Substitutions in a minibinder designed against an Lrp/AsnC family regulator

The target is an Lrp/AsnC family transcriptional regulator from Pseudomonadota.

Target sequence: MEFDSIDLKLLAELQRDCTPSLAELAEKVGSSKSVCGRRIQQLVDAGVIRGRAAVLDQEKVGLGITVFAHVKMKKHDSQSLENFADFMFRYPQVLECHTMMGDFDFLLKIIVPSVADYKDFFWESLSKAQGVQEVNSSICLVSSCVTTELPLSYLSGELGLSGELGGQPRA

Starting minibinder sequence: GEADRAEKKFNDTVDLQREFEEKARKAEEEGRDPRPYNMLKLVTEEHIERGRRLVKRLKEEEQ

The predicted pose of the binder on its target:
């Protein structure tokens, strides 16, 4: 799917703040309500916009422990890997599950309120998962940069939109 | 602040690793399976030493 300048401006605005009305958004991107409404619907239909949701602060809601767990499986056949991924999908503490190339088979992002809660989660989930050989868990001490904003400037090429799309290094 | 939160996370992590190491040792002594406790790897002694230095630096920066 190719994006024109209106598409990229809409994506840039919506990924930063989706609370403005369609009229307000149209003003921000220099277009009309009618054009913006059609383009947003096209982006939704294409699956480019997967949803619109509030972005929460983990610390303020009391979910301040982030764990990155590297998981090594005993067997690497497709069924064992699919079974593990399906098993992990059941746990809302697991925000991300990635199949990895390397010494470990999966990288998980896990969020819990405390280290004691991570212990309980480990016992309920990972210790019971079939085929797991090892779990190397790194608990984040400090999260210096957390954002949902994608670097859309890679998509702007000849359009001259780099600064508007958030792909430039931060000061 | 952030230094205090980082220190608590660090201390709690070290405590969990120590707890699992002790439970693994007791399981072996009692003839029980230690593998569930040995499966979880959090920090080595080297990681603990480096973490102490990081927390100390964070506290000094906040003063």
């Amino acid at each position: 799917m190719e994006f024109d300048s209106i598409d990229l401006k809409l994506l840039a605005e919506l990924q930063r703040d989706c609370t403005p009305s369609l009229a307000e958004l149209a003003e921000k991107v220099g277009s009309s309500k009618s054009v913006c409404g059609r383009r947003i619907q096209q982006l939704v239909d294409a699956g480019v916009i997967r949803g619109r949701a509030a972005v929460l602060d983990q610390e303020k809601v009391g979910l301040g422990i982030t764990v990155f767990a590297h998981v090594k499986m005993k067997k690497h056949d497709s069924q064992s890997l699919e079974n593990f991924a399906d098993f992990m999908f059941r746990y809302p503490q697991v925000l991300e599950c990635h199949t990895m190339m390397g010494d470990f088979d999966f990288l998980l992002k896990i969020i819990v309120p405390s280290v004691a809660d991570y212990k309980d989660f480990f016992w309920e989930s990972l210790s019971k998962a079939q085929g797991v050989q090892e779990v190397n868990s790194s608990i984040c001490l400090v999260s210096s940069c957390v954002t949902t904003e994608l670097p859309l400037s890679y998509l702007s090429g000849e359009l001259g939109l780099s600064g508007e799309l958030g792909g430039q290094p931060r000061a | 602040g952030e230094a205090d939160r980082a220190e608590k996370k660090f201390n709690d992590t070290v405590d969990l690793q120590r707890e699992f190491e002790e439970k693994a040792r007791k399981a072996e002594e009692e003839g029980r399976d230690p593998r569930p406790y040995n499966m979880l790897k959090l920090v080595t002694e080297e990681h603990i030493e480096r973490g102490r230095r990081l927390v100390k630096r964070l506290k000094e920066e906040e003063q």

All structures and binding outcomes described here are computational predictions rather than measurements.

In round 1, the binder substitution E2V leaves predicted affinity about the same. Glu2, in the binder's first helix, rests against target Val142, and valine keeps that contact with no evident gain from being more hydrophobic. The starting design remains the parent sequence, meaning the best design so far, on which each round builds.

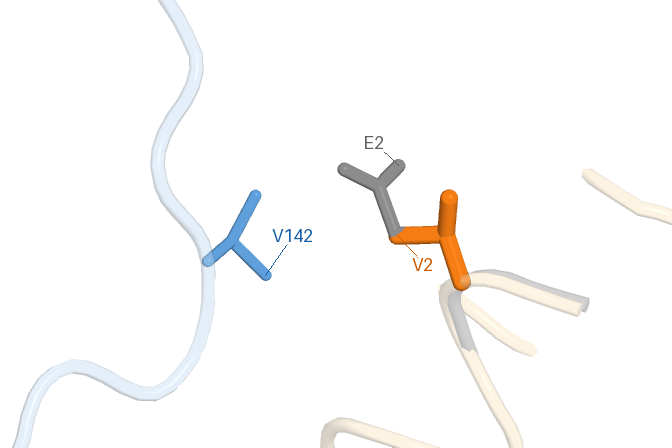
E2V beside target Val142, with the old side chain in gray, the new one in orange and target residues in blue. These views use one predicted model apiece and draw its polar contacts as dashes; the discussion ignores those that don't recur across predictions.

Round 2 introduces E19P, and predicted binding is far weaker. Binder Glu19 forms a salt bridge with target Lys119, whereas the proline variant cannot be placed reliably. Proline removes the charge and probably also disrupts the first helix.

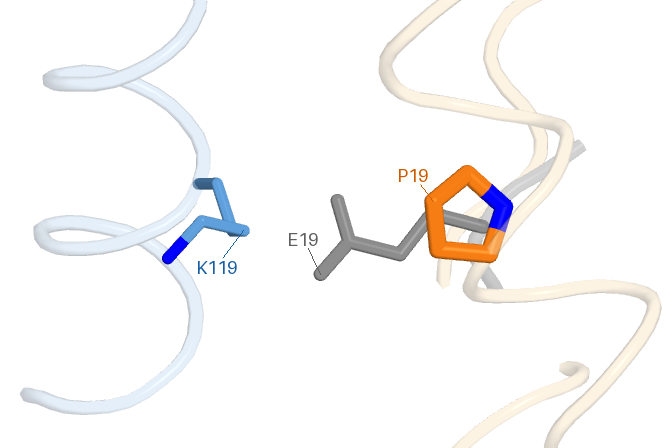
E19P and target Lys119.

Round 3 combines A6Y and E19D, and predicted affinity decreases. Binder Ala6 lies against target Leu141 and binder Glu19 pairs with target Lys119, but the variant's position is uncertain. Tyrosine may be too bulky or aspartate too short; their effects cannot be separated.

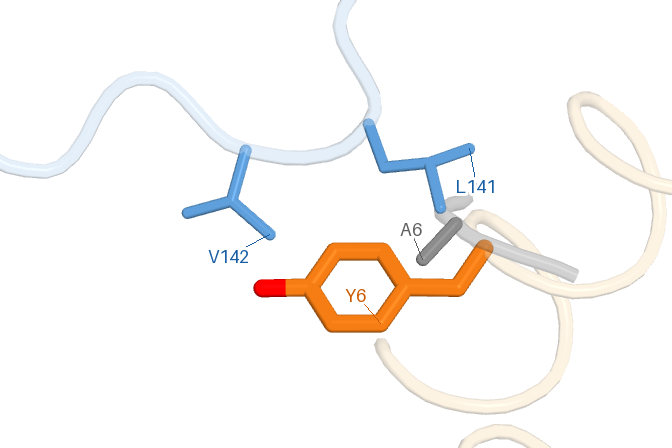
A6Y with target Leu141 and Val142.

With A6V and P36V in round 4, predicted affinity is essentially unchanged. Binder Val6 keeps the contact with target Leu141 and also reaches Val142. In the binder's loop, Val36 meets target Trp123 as proline did. Compact nonpolar replacements appear tolerated as a pair, but neither is retained.

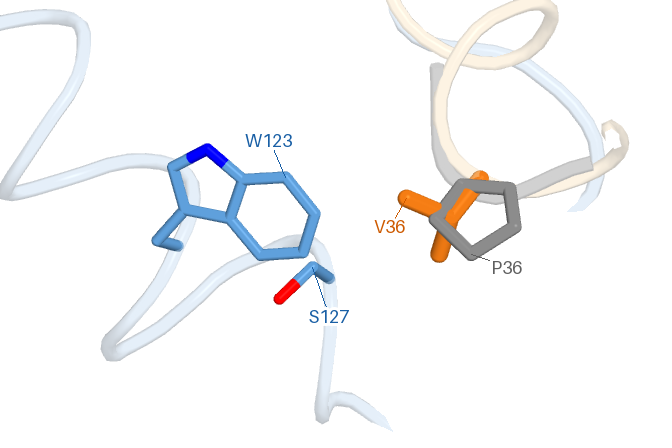
P36V with target Trp123 and Ser127.

In round 5, L42G ranks worse. Binder Leu42, in the loop, covers target Ser137 and Ile139, while glycine only grazes Asn136. Binder Met39 also shifts its backbone hydrogen bonding from target Val135 to Ser137, and binder Phe20 loses target Phe122. The leucine may therefore help hold the loop in register along the target strand.

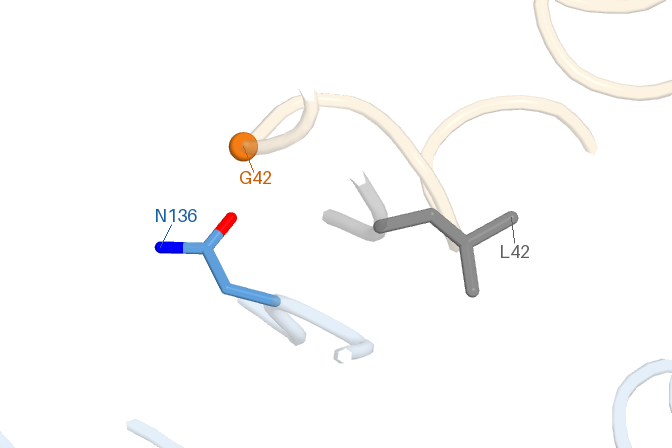
L42G near target Asn136, with the old binder superimposed on the new pose.

K41V, in round 6, is predicted to diminish binding. Like binder Lys41, valine contacts target Glu134 and Asn136 and makes backbone hydrogen bonds with Val135 and Ser137. The contacts do not explain the decrease, although lysine's positive charge may suit the neighboring glutamate.

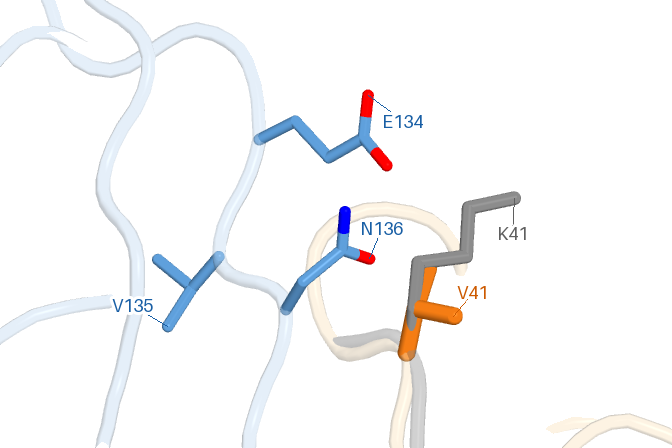
K41V with target Glu134, Val135 and Asn136.

Round 7 pairs M39W with L42N, and predicted affinity is lower. Binder Met39 sits among target Phe122, Ser127, Val132, Glu134 and Val135. Tryptophan occupies the same site but trades the backbone hydrogen bond with Val135 for a bond to the backbone of target Gln133. In the binder, Asn42 makes no lasting contact, and Lys41 also loses its bond to target Val135. Either substitution could have loosened the backbone pairing.

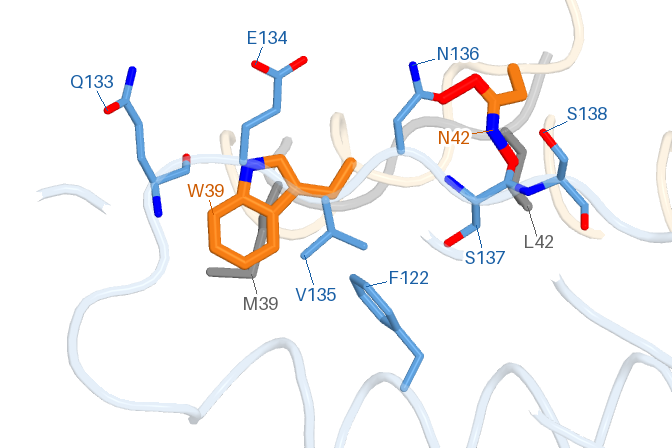
M39W and L42N with target Phe122 and Gln133 through Ser138.

In round 8, E2D has little effect on predicted binding. The shorter aspartate no longer holds the contact with target Val142, suggesting that this contact contributes little.

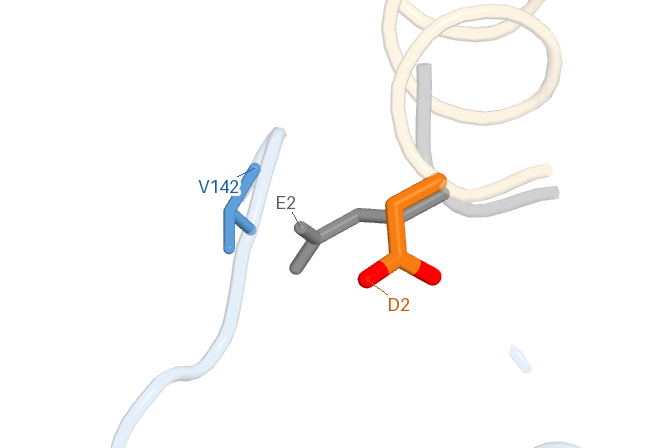
E2D and target Val142.

Round 9 introduces K9I, and predicted affinity increases. Binder Lys9, in the first helix, forms a salt bridge with target Glu59, hydrogen bonds to the Gly64 backbone and lies against Ile65 and Leu141. Isoleucine keeps only the two nonpolar contacts. Meanwhile, binder Arg5 comes to touch target Glu59, and binder Phe10 eases away from target Leu141. This hydrophobic patch plausibly prefers a side chain that carries no charge to be pulled out of water. K9I enters the parent sequence.

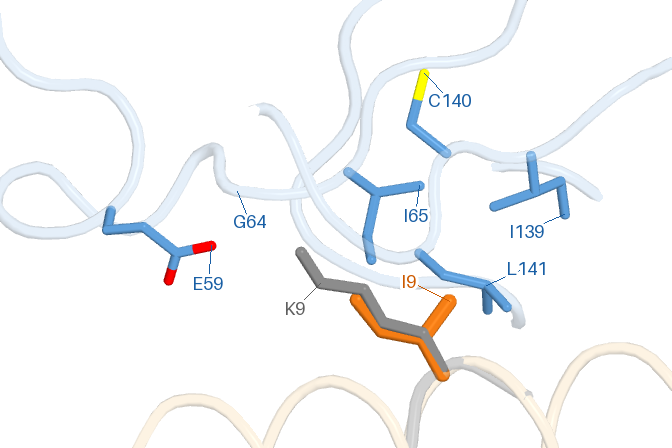
K9I with target Glu59, Gly64, Ile65 and Ile139 through Leu141.

F10I, in round 10, ranks about level with the new parent sequence. Binder Phe10 only brushes target Leu141, whereas isoleucine settles against it, as does Leu54 from the binder's second helix. Binder Leu42, however, loses target Ser137 and Ile139, which may offset the gain.

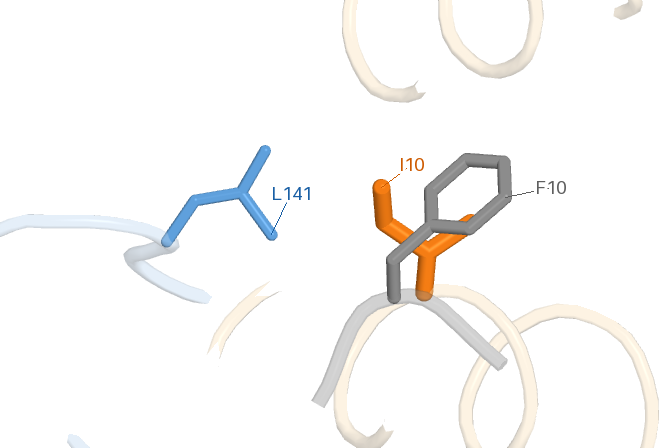
F10I and target Leu141.

With M39F in round 11, predicted affinity decreases sharply. Phenylalanine still reaches target Phe122, Ser127, Val132 and Val135, but lacks methionine's contact with Glu134 and its backbone hydrogen bond with Val135. Tryptophan also lost this bond, so a flexible side chain may fill the site while allowing a backbone approach that rigid rings hinder.

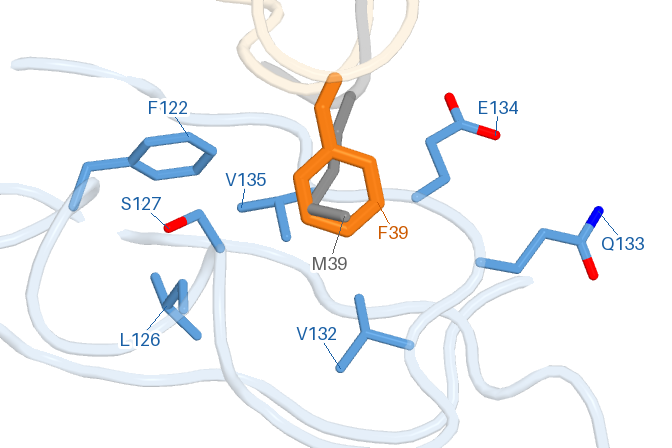
M39F with target Phe122, Leu126, Ser127 and Val132 through Val135.

In round 12, E2F gives weaker predicted binding. Phenylalanine touches target Val142 just as glutamate does, so the contacts offer no explanation.

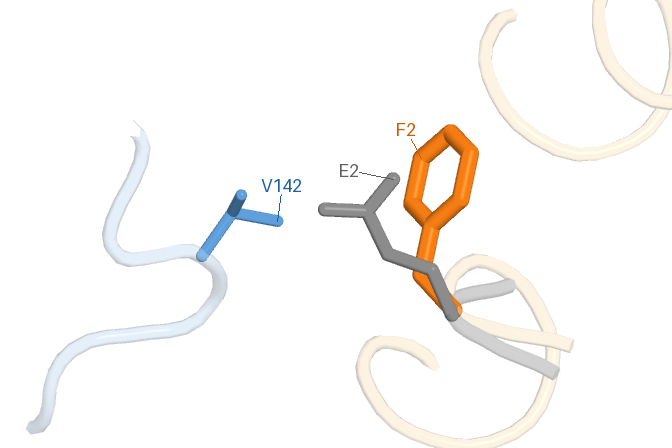
E2F and target Val142.

Round 13 combines R5T and L16D, and the design ranks far worse. In the parent sequence, Arg5 forms a salt bridge with target Glu59, and binder Leu16 lies against target Val115 and Lys119. No dependable binding geometry emerges for the variant. Placing a charge beside Val115 is a plausible cause, but losing the arginine may also matter.

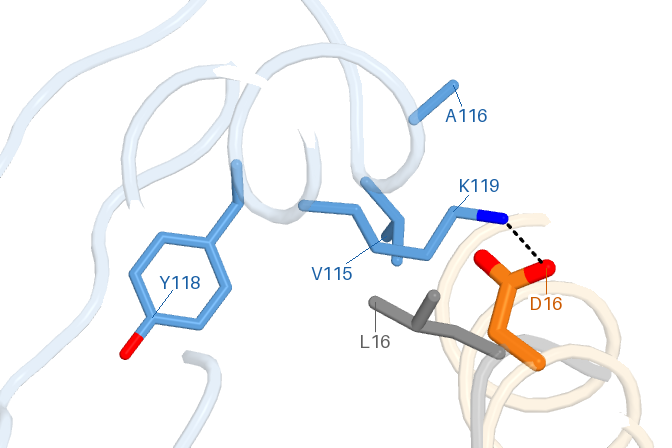
L16D with target Val115, Ala116, Tyr118 and Lys119.

E2R, in round 14, leaves predicted affinity about where it was. Glutamate's contact with target Val142 gives way to glancing contacts with Val142 and Ser144. Tolerance of this charge reversal suggests that binder position 2 is peripheral.

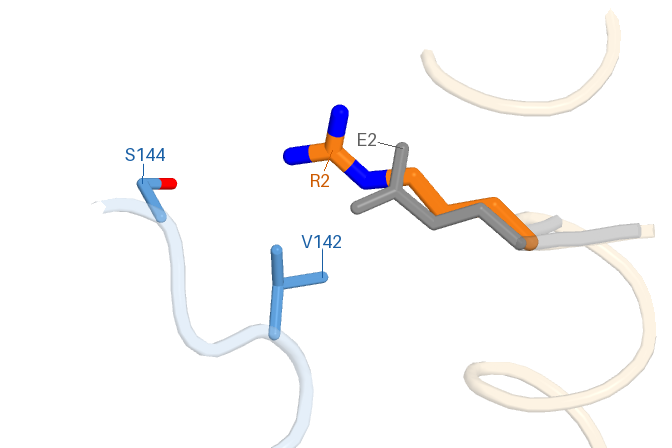
E2R with target Val142 and Ser144.

Round 15 introduces F10L and T44D, which together are predicted to boost binding. Binder Leu10 only skims target Leu141, as phenylalanine did, and loop position 44 has no persistent contact before or after. Elsewhere, binder Arg35 gains a hydrogen bond to the backbone of target Val132, and binder Pro36 reaches target Ser127. However, binder Met39 loses some packing, and binder Lys23 approaches the like-charged target Lys119. These mixed changes give no clear explanation, and neither substitution can be credited alone. Both are carried forward.

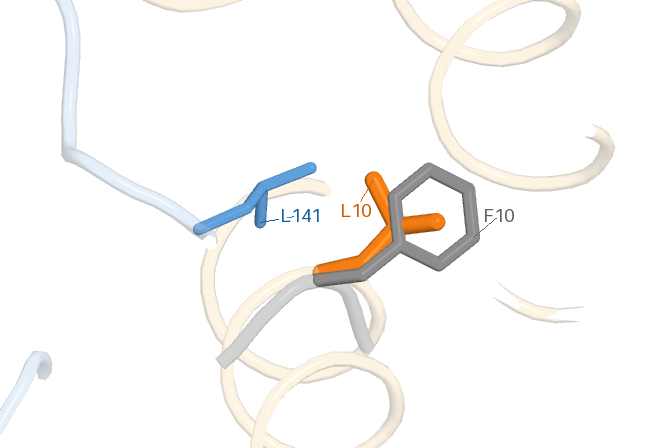
F10L and target Leu141.

In round 16, L42V makes no appreciable difference to predicted binding. Leucine sits firmly on target Ser137 and Ile139, while valine lightly touches these and Tyr118. Unlike glycine, valine may retain enough bulk and rigidity to support the loop. The parent sequence keeps leucine.

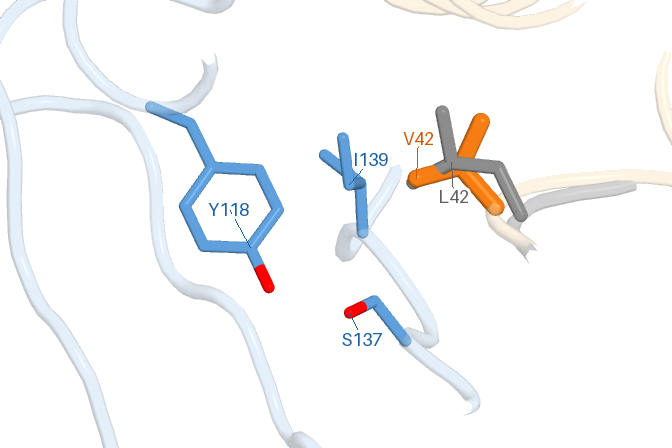
L42V with target Tyr118, Ser137 and Ile139.

With R35G in round 17, predicted affinity is higher. Binder Arg35, in the loop, hydrogen bonds to the backbone of target Val132 but lies near the positive charge of target Lys74. Glycine makes no stable contact. Binder Phe20 gains contact with target Trp123, and binder Pro36 and Met39 with target Phe122, although binder Lys41 loses a salt bridge to target Glu134. Relief of repulsion, or greater backbone freedom, may let the loop settle onto the aromatic patch. R35G joins the parent sequence.

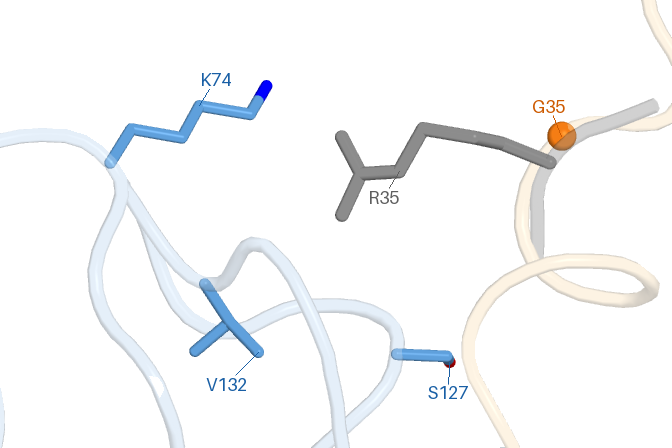
R35G with target Lys74, Ser127 and Val132.

Round 18 pairs I9K with L40Q, and predicted binding is weaker. Binder Lys9 recovers its polar bonds to target Glu59 and Gly64, while binder Arg5 loses its packing against Glu59. Binder Leu40 rests on target Phe122 and Val135; glutamine keeps these contacts and adds hydrogen bonds to target Tyr118, Ser137 and the Val135 backbone. The added bonds may not repay the cost of burying polar groups. The result agrees with round 9, but the effect of L40Q alone is unknown.

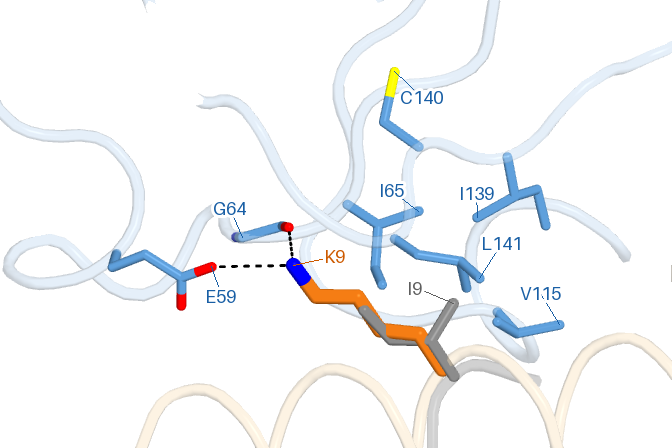
I9K with target Glu59, Gly64, Ile65, Val115 and Ile139 through Leu141.

Round 19 applies L42V to the updated parent sequence, and predicted affinity again holds steady. Valine once more exchanges leucine's packing for faint contacts with target Tyr118, Ser137 and Ile139. Binder Leu40 gains contact with target Tyr118, perhaps compensating. The substitution is not kept.

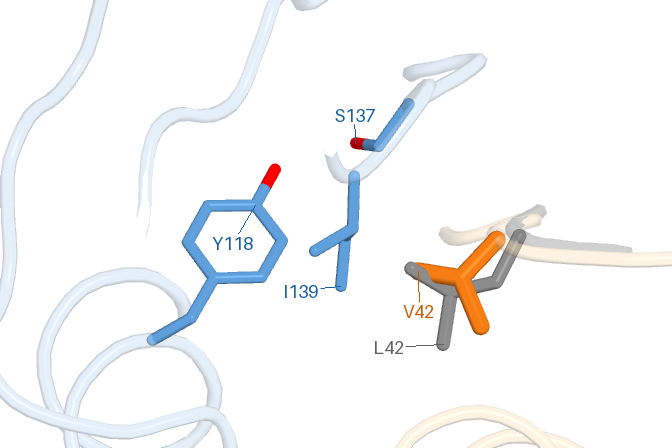
L42V beside target Tyr118, Ser137 and Ile139.

The best design comes from round 17 and carries K9I, F10L, R35G and T44D. It ranks far better than the starting design, and its interface is predicted with confidence.

Final sequence: GEADRAEKILNDTVDLQREFEEKARKAEEEGRDPGPYNMLKLVDEEHIERGRRLVKRLKEEEQ

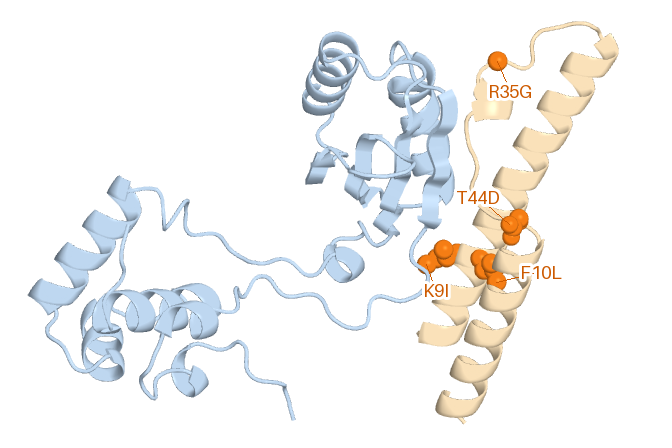
The final complex, with the target in pale blue, the binder in pale orange and side chains that differ from the start as orange spheres.

The predictions favor a binder whose first helix presents a largely nonpolar face bordered by complementary charges. Binder Ile9 covers target Ile65 and Leu141, with a small residue at binder position 6 alongside. Binder Thr13 meets target Ile139, while binder Leu16 and Phe20 cover the target helix at Val115, Lys119, Phe122 and Trp123. Binder Arg5 and Glu19 supply salt bridges to target Glu59 and Lys119, respectively.

In the binder's loop, the predictions favor Pro36 and Tyr37 against target Trp123, and backbone pairing of binder Met39 and Lys41 with the target strand at Val135 and Ser137. The preferred binder residues are glycine rather than arginine at 35, flexible methionine at 39, lysine at 41, and leucine or valine at 42. The predictions disfavor proline at 19, phenylalanine at 2 or 39, valine at 41 and glycine at 42. Tyrosine at 6, aspartate at 16, tryptophan at 39 and asparagine at 42 are also suspect, although each appears only in a paired substitution. Extra polar bonds do not by themselves raise predicted affinity, which appears to depend more on well-fitted nonpolar packing and intact backbone pairing.